The binder, an antibody Fv, covered a surface of a DUF4286 domain-containing protein from Flavobacteriales where a helical face lay beside β-strands and loops. All structures were computed, and each effect came from comparing predicted interfaces rather than from measurement.

Target sequence: MAYTSQKHLCPTLVLTSSIDMQIYNITFIVELNIEKDWATHVDKELLPEIAKNVQQIDLLRVEFVDGVEQIKGTTFSMQFYCAEPEHLRWVNEIGHQLVLQKLYRAFPQDWVAFASRLEFLKSYA

Starting design: VH: EVQLVQSGAEVKKPGESLKISCRGSGYNFLFYYIGWVRQMPGKGLEWMGIINPANSDTRYSPSFQGQVTISADKSINTAYLQWSSLKASDTAMYYCARKSVGGGFSDGHGPYWGQGTLVTVSS VL: DIQMTQSPSSLSASVGDRVTITCRASQSVDIFLNWYQQKPGKTPKLLIYAADKLKSGVPSRFSGSGSGTDFTLTISSLQPEDFATYYCQQLGLNTPSSFGQGTKVEIK

Predicted starting complex, target first:
Amino acid sequence: MAYTSQKHLCPTLVLTSSIDMQIYNITFIVELNIEKDWATHVDKELLPEIAKNVQQIDLLRVEFVDGVEQIKGTTFSMQFYCAEPEHLRWVNEIGHQLVLQKLYRAFPQDWVAFASRLEFLKSYA
Amino acid sequence: EVQLVQSGAEVKKPGESLKISCRGSGYNFLFYYIGWVRQMPGKGLEWMGIINPANSDTRYSPSFQGQVTISADKSINTAYLQWSSLKASDTAMYYCARKSVGGGFSDGHGPYWGQGTLVTVSS
Amino acid sequence: DIQMTQSPSSLSASVGDRVTITCRASQSVDIFLNWYQQKPGKTPKLLIYAADKLKSGVPSRFSGSGSGTDFTLTISSLQPEDFATYYCQQLGLNTPSSFGQGTKVEIK
Repeated sequence: MAYTSQKHLCPTLVLTSSIDMQIYNITFIVELNIEKDWATHVDKELLPEIAKNVQQIDLLRVEFVDGVEQIKGTTFSMQFYCAEPEHLRWVNEIGHQLVLQKLYRAFPQDWVAFASRLEFLKSYA
Repeated sequence: EVQLVQSGAEVKKPGESLKISCRGSGYNFLFYYIGWVRQMPGKGLEWMGIINPANSDTRYSPSFQGQVTISADKSINTAYLQWSSLKASDTAMYYCARKSVGGGFSDGHGPYWGQGTLVTVSS
Repeated sequence: DIQMTQSPSSLSASVGDRVTITCRASQSVDIFLNWYQQKPGKTPKLLIYAADKLKSGVPSRFSGSGSGTDFTLTISSLQPEDFATYYCQQLGLNTPSSFGQGTKVEIK
């Protein structure tokens, strides 16, 4: 489904094509025994180094409203905001693998990760 | 407990199609990649490819690109390996394995492997 | 793609011997290397992860070393149950892995 336009982003609404922003999401599930050290490492050492390569990176802790899954740790969402095609290309070709390599080196066990892309479909108000 | 249960042994003729399965249980299927490994009689282990079952993103090892199709049905926690036209050289044991990008959780002995599916292709 | 080359392809040894198996990668894999043991008719069993870390429940006579391109698995005193085929595996993380061709350890 094609994304409909939004013209301006900040206080003046941007009236240009809105299909230029993509979000590359990596979901991490991190066991409780390393969660604190893992989150600190991501915040202090990993993300500041690589944020320059994309528009923005958000690190979110996911709290499930309904306990519908057996989750053996804390779920984090690392979202790479890709405003340009070059941003998404960098994440696909370099950034995703780099994040995994650095985290595996620091924490070779007790976490898992999987990625998804978020396509902006439409905004409602 | 984490289990990967594969479909049963197959005896096929060259040119026939085949789809074998690997069903995961005891964990959240969408949180791990599933990989397929070939072991030809008397030979070593060969990674064929992996799939992210959450979005069906699939990566093949170069020698298997175009030779097989890896797929998943996340509604039944199952991954598949498929040939459109079998060759005698496809005779082998095929394993599925749960692949973690972070080493996996400490509560289980990983990586977890399916029991294997023996595929025999002969005229 | 990353090729993993094991040496030797096979060896004969007696109970109590020290056994050394090497694995070389065609390009650096950092510490992202596992060692597996496989007995006939069985699925592979993980022994060593992250190049040198012993998997829980694996006897301490097994050890791993190396980083980058050159890795070693050592069995300090071979036991009867250690006669098997051993594989190194580079971790592809979010891409396919690759295995070495295997080293068969046989009774002398």

H: and L: mark the binder's heavy and light chains, numbered sequentially, and unprefixed residues belong to the target. Each trial modified the reference, the best design up to that point, which was initially the starting design.

## Trial 1

H:Ser100, which grazed Val112, was changed to Ala, and L:Asp30, which formed a salt bridge with Arg105, to Leu. The variant was expected to be a much weaker binder and could not be placed reliably on the target. Leucine cannot pair with arginine's charge, a plausible cost, although the two replacements were not separated.

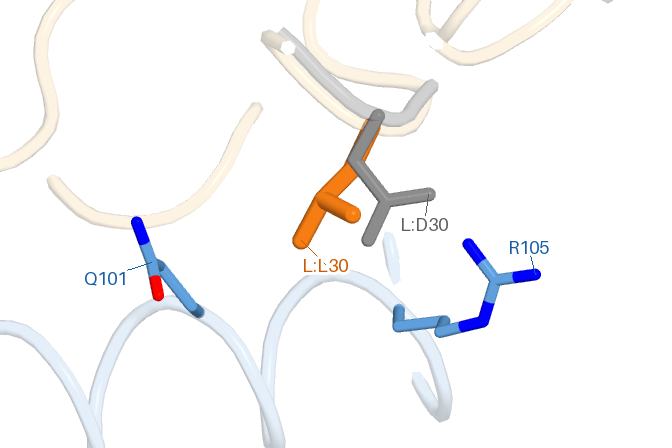
L:Asp30 to Leu near Gln101 and Arg105, overlaid on the reference pose, with the old side chain gray, the new one orange and target residues blue. Here and below, any dashes link polar atoms that lie close in one sampled model; the discussion ignores those that don't recur across predictions.

## Trial 2

The replacements were L:Phe32 to Trp and L:Gly92 to Glu. The phenylalanine had packed against Gln101 and Tyr104, while the glycine had brushed Gln97. A far weaker binder was predicted, with no dependable pose. Either enlargement may have crowded the target helix.

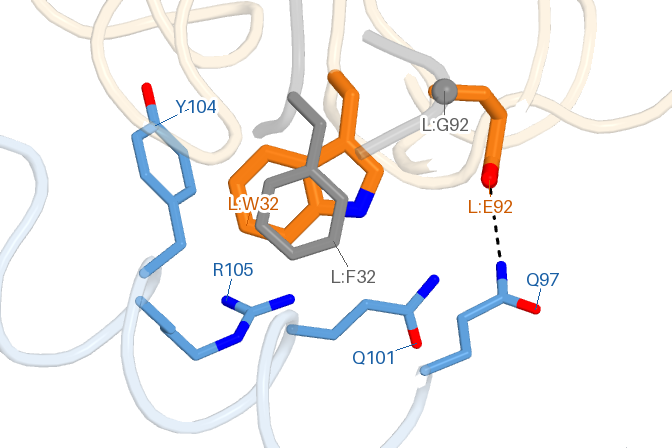
L:Phe32 to Trp and L:Gly92 to Glu, with Gln97, Gln101, Tyr104 and Arg105.

## Trial 3

This trial combined H:Gly102 to Leu with H:Gly103 to Val in CDR-H3. Both glycines had lightly touched Tyr104 and Trp111, the first also reaching Val112 and the second Pro108 and Gln109. The result was expected to bind much more weakly, and its position was uncertain. Branched side chains may have denied the loop the close approach or backbone angles that glycine allows.

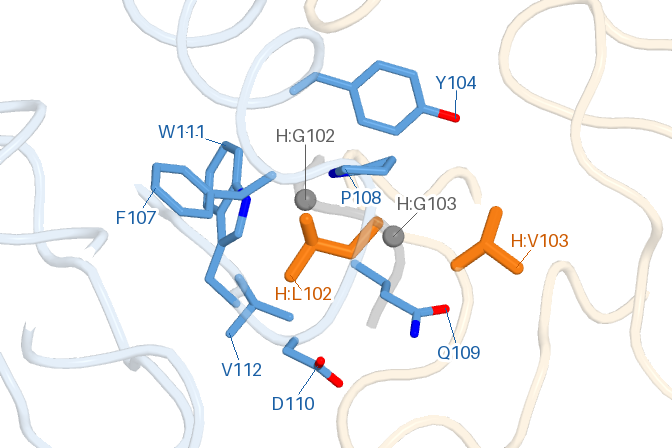
H:Gly102 to Leu and H:Gly103 to Val beside Tyr104, Pro108, Trp111 and Val112.

## Trial 4

H:Tyr33, in marginal contact with His96, was changed to Arg. This was expected to give a weaker binder, and no reliable pose emerged. So slight a contact did not explain the loss, though the ring may have supported the binder's own loops.

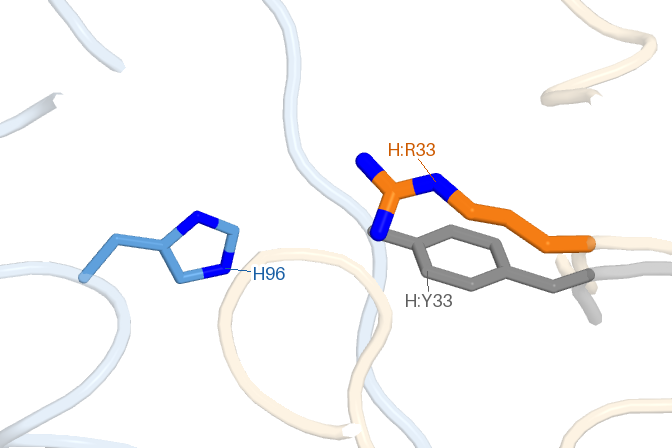
H:Tyr33 to Arg near His96, overlaid on the reference pose.

## Trial 5

H:Gly103 to Phe was tested alone, at the position that skimmed Tyr104, Pro108, Gln109 and Trp111. Predicted binding was far weaker, and the complex could not be modelled with confidence. One replacement here was thus enough for a large loss, probably because the ring did not fit between loop and target.

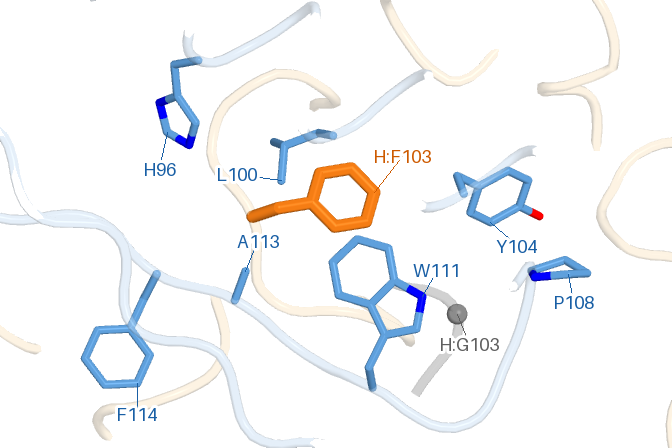
H:Gly103 to Phe overlaid on the reference pose, with target residues including Tyr104, Pro108 and Trp111.

## Trial 6

H:Gly103 to Ala was paired with H:Ser106 to Phe. Beside the glycine's light contacts, the serine had hydrogen-bonded to Glu31 through its side chain and to Glu31 and Asp110 through its backbone. The pair was expected to be a weaker binder and gave no trustworthy pose. Removing the hydroxyl that served Glu31, or stiffening the loop with alanine, could each have contributed.

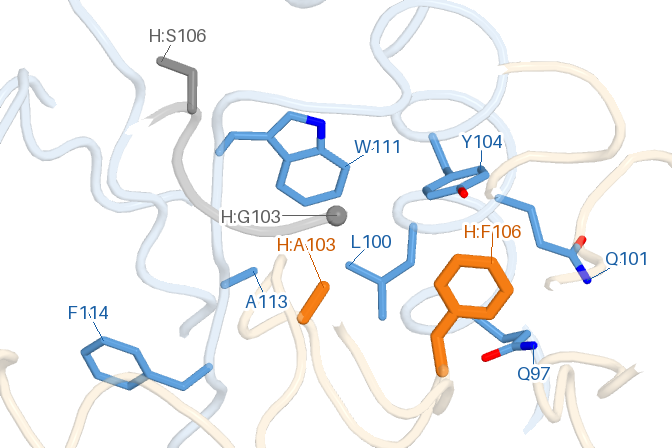
H:Gly103 to Ala and H:Ser106 to Phe overlaid on the reference pose, with target residues including Leu100, Tyr104 and Trp111.

## Trial 7

H:Val101, packed against Leu100 and Ala113, became Leu, and H:Gly102, lightly touching Tyr104, Trp111 and Val112, became Pro. A much weaker binder was expected, and its placement was unresolved. Proline restricts the backbone and may have distorted CDR-H3, but an effect of the leucine could not be excluded.

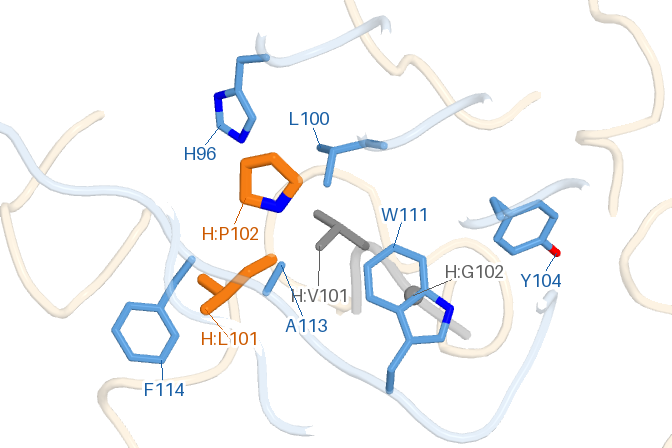
H:Val101 to Leu and H:Gly102 to Pro overlaid on the reference pose, near Leu100, Tyr104, Trp111 and Ala113.

## Trial 8

H:Val101 to Ile added one carbon to the side chain resting on Leu100 and Ala113. The variant was expected to be a comparable binder and was not retained. Isoleucine kept Leu100 and exchanged Ala113 for Trp111, apparently trading one hydrophobic contact for another of similar value.

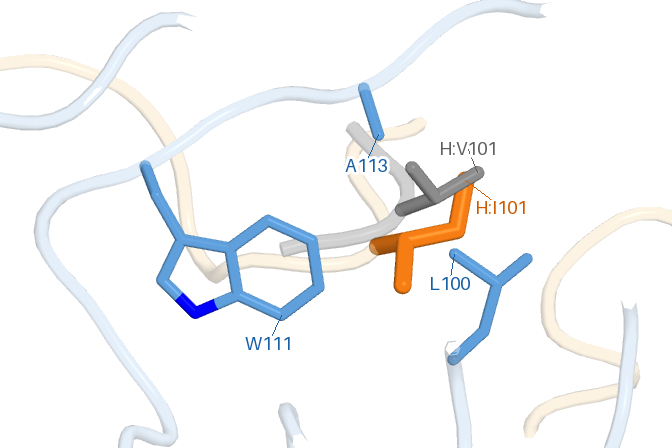
H:Val101 to Ile, with Leu100, Trp111 and Ala113.

## Trial 9

The replacements were H:Asn28 to Arg, where there had been no stable target contact, and H:Phe105 to Tyr, where the ring had packed on Ile29, Glu31 and Val112. Predicted binding was essentially unchanged, so the reference stood. Arginine formed a salt bridge with Glu69, while tyrosine kept the old packing, reached Lys72 and hydrogen-bonded to the backbone of Lys72 and Gly73. The cost of stripping water from these polar groups may have offset the new bonds.

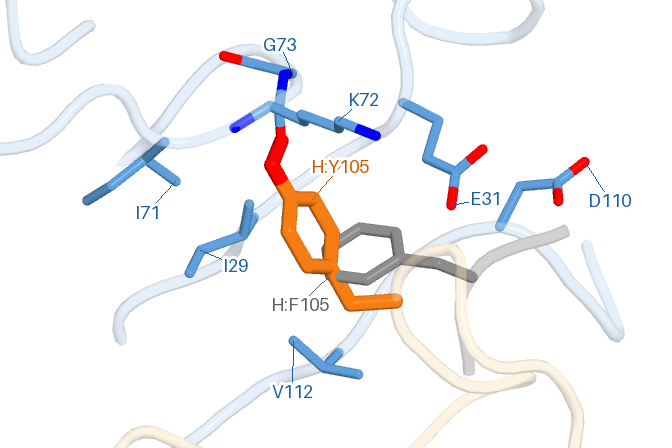
H:Phe105 to Tyr, with Ile29, Glu31, Lys72, Gly73 and Val112.

## Trial 10

H:Phe31 to Ile altered a residue lying on Ile29, Ile71 and Phe114, and L:Tyr49 to His altered a framework contact with Pro108. The variant was expected to bind about as well as the reference and was set aside. Isoleucine retained only Phe114, and histidine packed against Gln109 instead of Pro108. The lost contacts may have been dispensable, unless the two effects cancelled.

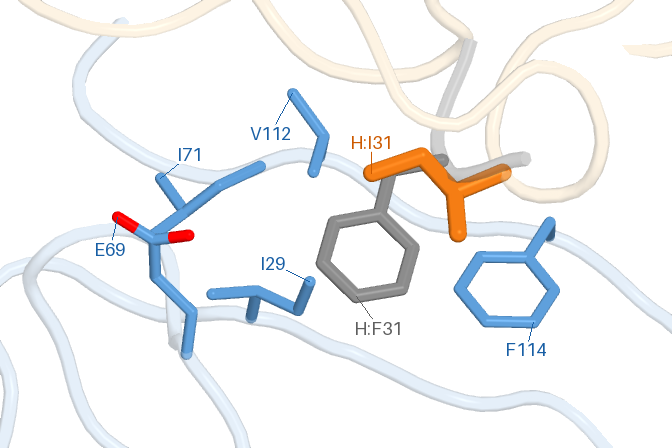
H:Phe31 to Ile, with Ile29, Ile71 and Phe114.

## Trial 11

H:Tyr32, which packed against Val112, was changed to Glu. Neither a stronger nor a weaker binder was expected, and the tyrosine was kept. Glutamate made only glancing contact with Val112, suggesting that the ring's packing had contributed little.

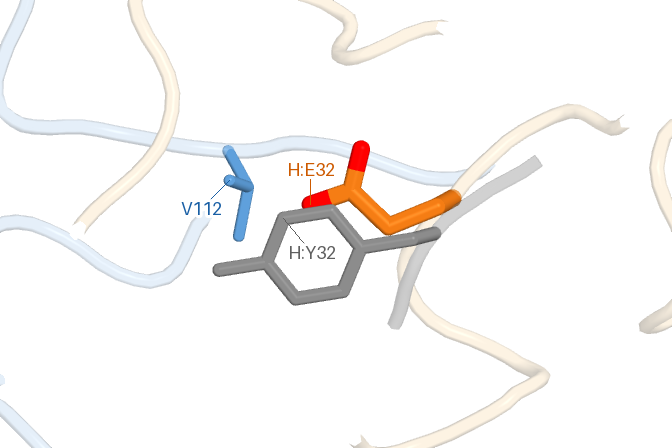
H:Tyr32 to Glu beside Val112.

## Trial 12

L:Leu91, a CDR-L3 residue resting against Tyr104, was changed to Lys. This design was expected to be a stronger binder and became the reference. Lysine still packed on Tyr104, and H:Val101 gained contact with Trp111. A long, flexible side chain ending in a positive charge can suit an aromatic ring, although a small adjustment of CDR-H3 might also have explained the gain.

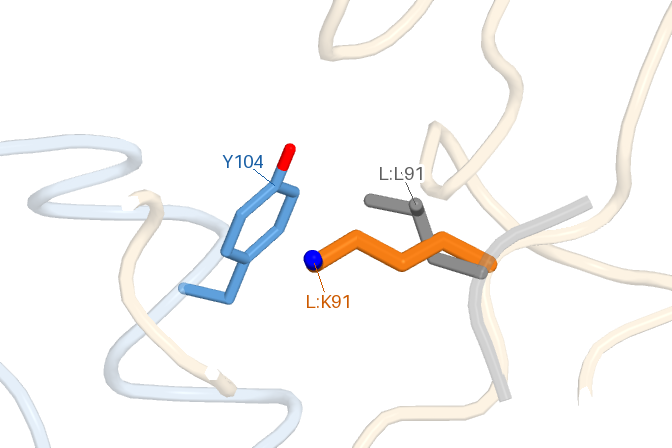
L:Leu91 to Lys beside Tyr104.

## Trial 13

H:Gly104, whose backbone hydrogen-bonded to that of Asp110, became Phe, and L:Lys91, on Tyr104, became Arg. The prediction was for a far weaker binder. Arginine kept the Tyr104 packing, but phenylalanine lost the backbone bond and only grazed Pro108, Gln109 and Asp110. Also lost were H:Phe105 packing on Ile29, the H:Ser106 backbone bond to Glu31 and the L:Asn94 bond to His96. This pattern suggested that the ring displaced CDR-H3, though the arginine may have shared the blame.

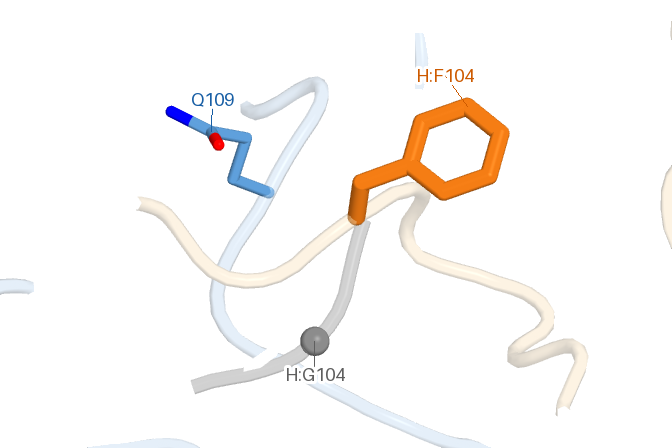
H:Gly104 to Phe near Gln109, with the reference binder overlaid on the new pose.

## Trial 14

H:Gly104 to Asn, at the backbone contact with Asp110, was combined with H:Gly108 to Asp, where no stable target contact existed. A stronger binder was expected, and both replacements were carried forward.

H:Asn104 kept the Asp110 bond and added one from its backbone to Gln109, while H:Asp108 made no lasting contact. H:Gly103 gained a backbone-to-backbone bond with Trp111, H:Arg59 bonded to the Asn92 backbone, and H:Phe105 reached Lys72, although H:Val101 lost Trp111. Asparagine tolerates many of glycine's backbone angles, and either replacement may have settled the loop against the target.

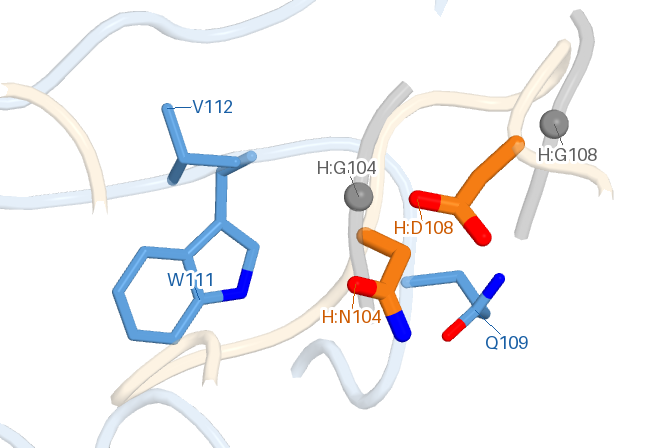
H:Gly104 to Asn and H:Gly108 to Asp, with Gln109, Trp111 and Val112.

## Trial 15

H:Tyr33, which brushed His96, became Phe, and H:Phe105, packed on Ile29, Glu31, Lys72 and Val112, became Tyr. The variant was expected to be a much weaker binder, with no credible pose. H:Tyr105 had been tolerated in trial 9, whereas H:Tyr33 to Arg had been unfavorable, so suspicion fell on removal of the H:Tyr33 hydroxyl. However, the altered CDR-H3 might no longer have accommodated H:Tyr105.

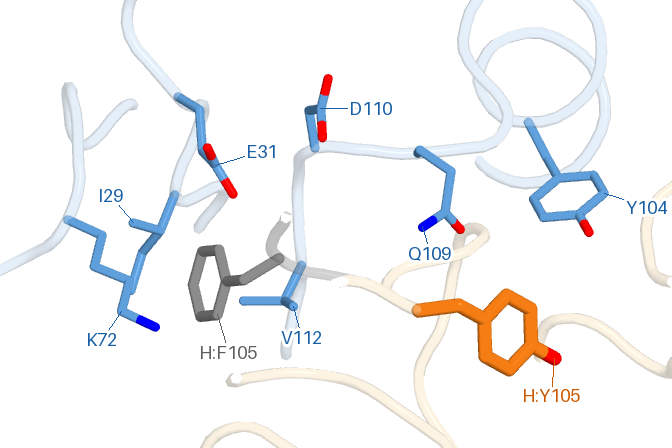
H:Phe105 to Tyr overlaid on the reference pose, with Ile29, Glu31, Lys72 and Val112.

## Trial 16

The replacements were H:Phe31 to Trp and L:Leu93 to Met. The old residues had packed on Ile29, Ile71 and Phe114, and on Leu100, Gln101 and Tyr104, respectively. Together they were expected to make a stronger binder, which became the reference. Tryptophan covered Ile29 and Phe114 without Ile71, methionine kept all three helix contacts, and the L:Gly92 backbone gained a hydrogen bond to Gln97. The broader ring or the more pliable methionine may have improved the fit, but neither was tested alone.

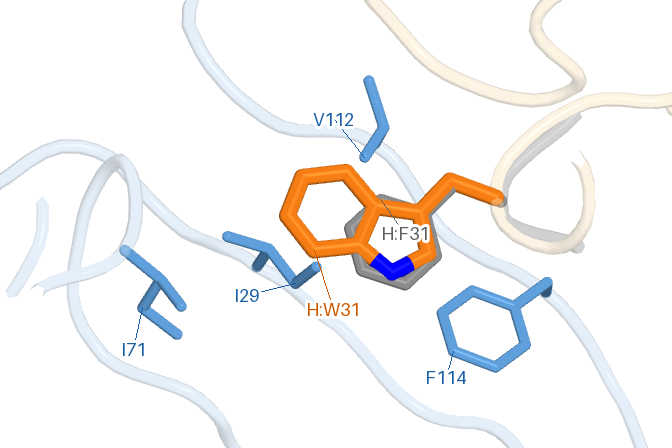
H:Phe31 to Trp, with Ile29, Ile71, Val112 and Phe114.

## Trial 17

H:Gly103 to Ala and L:Gly92 to Asp changed two residues whose backbones hydrogen-bonded to Trp111 and Gln97, respectively. Binding was predicted to be far weaker, and neither was kept. Alanine preserved its bond and packed on Tyr104, Pro108, Gln109 and Trp111, but aspartate lost the bond to Gln97. Bonds from H:Asn52 to Ala115, H:Arg59 to Asn92 and H:Asn104 to Gln109 also disappeared. Either new side chain may have shifted the binder enough to break them.

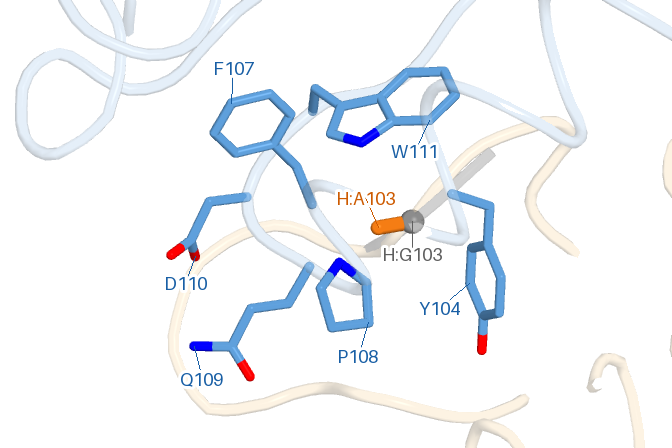
H:Gly103 to Ala, with Tyr104, Pro108, Gln109 and Trp111.

## Final design and preferences of the target

The best design came from trial 16 and carried H:Phe31 to Trp, H:Gly104 to Asn, H:Gly108 to Asp, L:Leu91 to Lys and L:Leu93 to Met. It was expected to be a much stronger binder than the starting design, and its interface was modelled with confidence.

Final design: VH: EVQLVQSGAEVKKPGESLKISCRGSGYNFLWYYIGWVRQMPGKGLEWMGIINPANSDTRYSPSFQGQVTISADKSINTAYLQWSSLKASDTAMYYCARKSVGGNFSDDHGPYWGQGTLVTVSS VL: DIQMTQSPSSLSASVGDRVTITCRASQSVDIFLNWYQQKPGKTPKLLIYAADKLKSGVPSRFSGSGSGTDFTLTISSLQPEDFATYYCQQKGMNTPSSFGQGTKVEIK

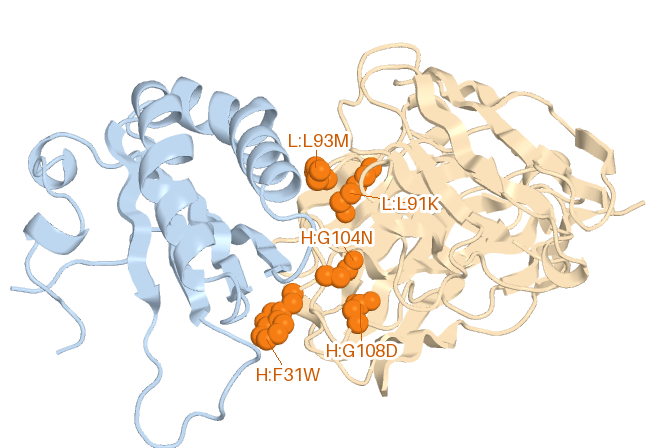
The final complex, with the target pale blue, the binder pale orange and side chains differing from the start as orange spheres.

On the helix, the predictions favored surrounding Tyr104 with L:Phe32, L:Met93 and L:Lys91, the last being the only improvement traced to a single replacement. On the strands, they favored hydrophobic packing from H:Trp31 and H:Phe105, with valine or isoleucine at H:101 reaching across to Leu100. CDR-H3 fared best with H:Gly103 and H:Asn104 bonding through their backbones to the Gln109–Trp111 segment, accompanied by H:Asp108.

Polar partners completed the modelled interface: L:Asp30 for Arg105, H:Asp107 for Lys72, H:Ser106 for Glu31, L:Asn94 for His96, and H:Asn52 and H:Asn55 for the Ala115 backbone. H:31 and H:32 tolerated some variation.

The predictions disfavored a bulky residue at H:103 and arginine in place of H:Tyr33. On the less direct evidence of paired replacements, they also argued against any side chain at H:102 or H:103, a ring at H:104, acidic residues at L:92, and hydrophobic replacements of L:Asp30 or H:Ser106. Overall, they favored a close backbone fit over added bulk or additional contacts alone.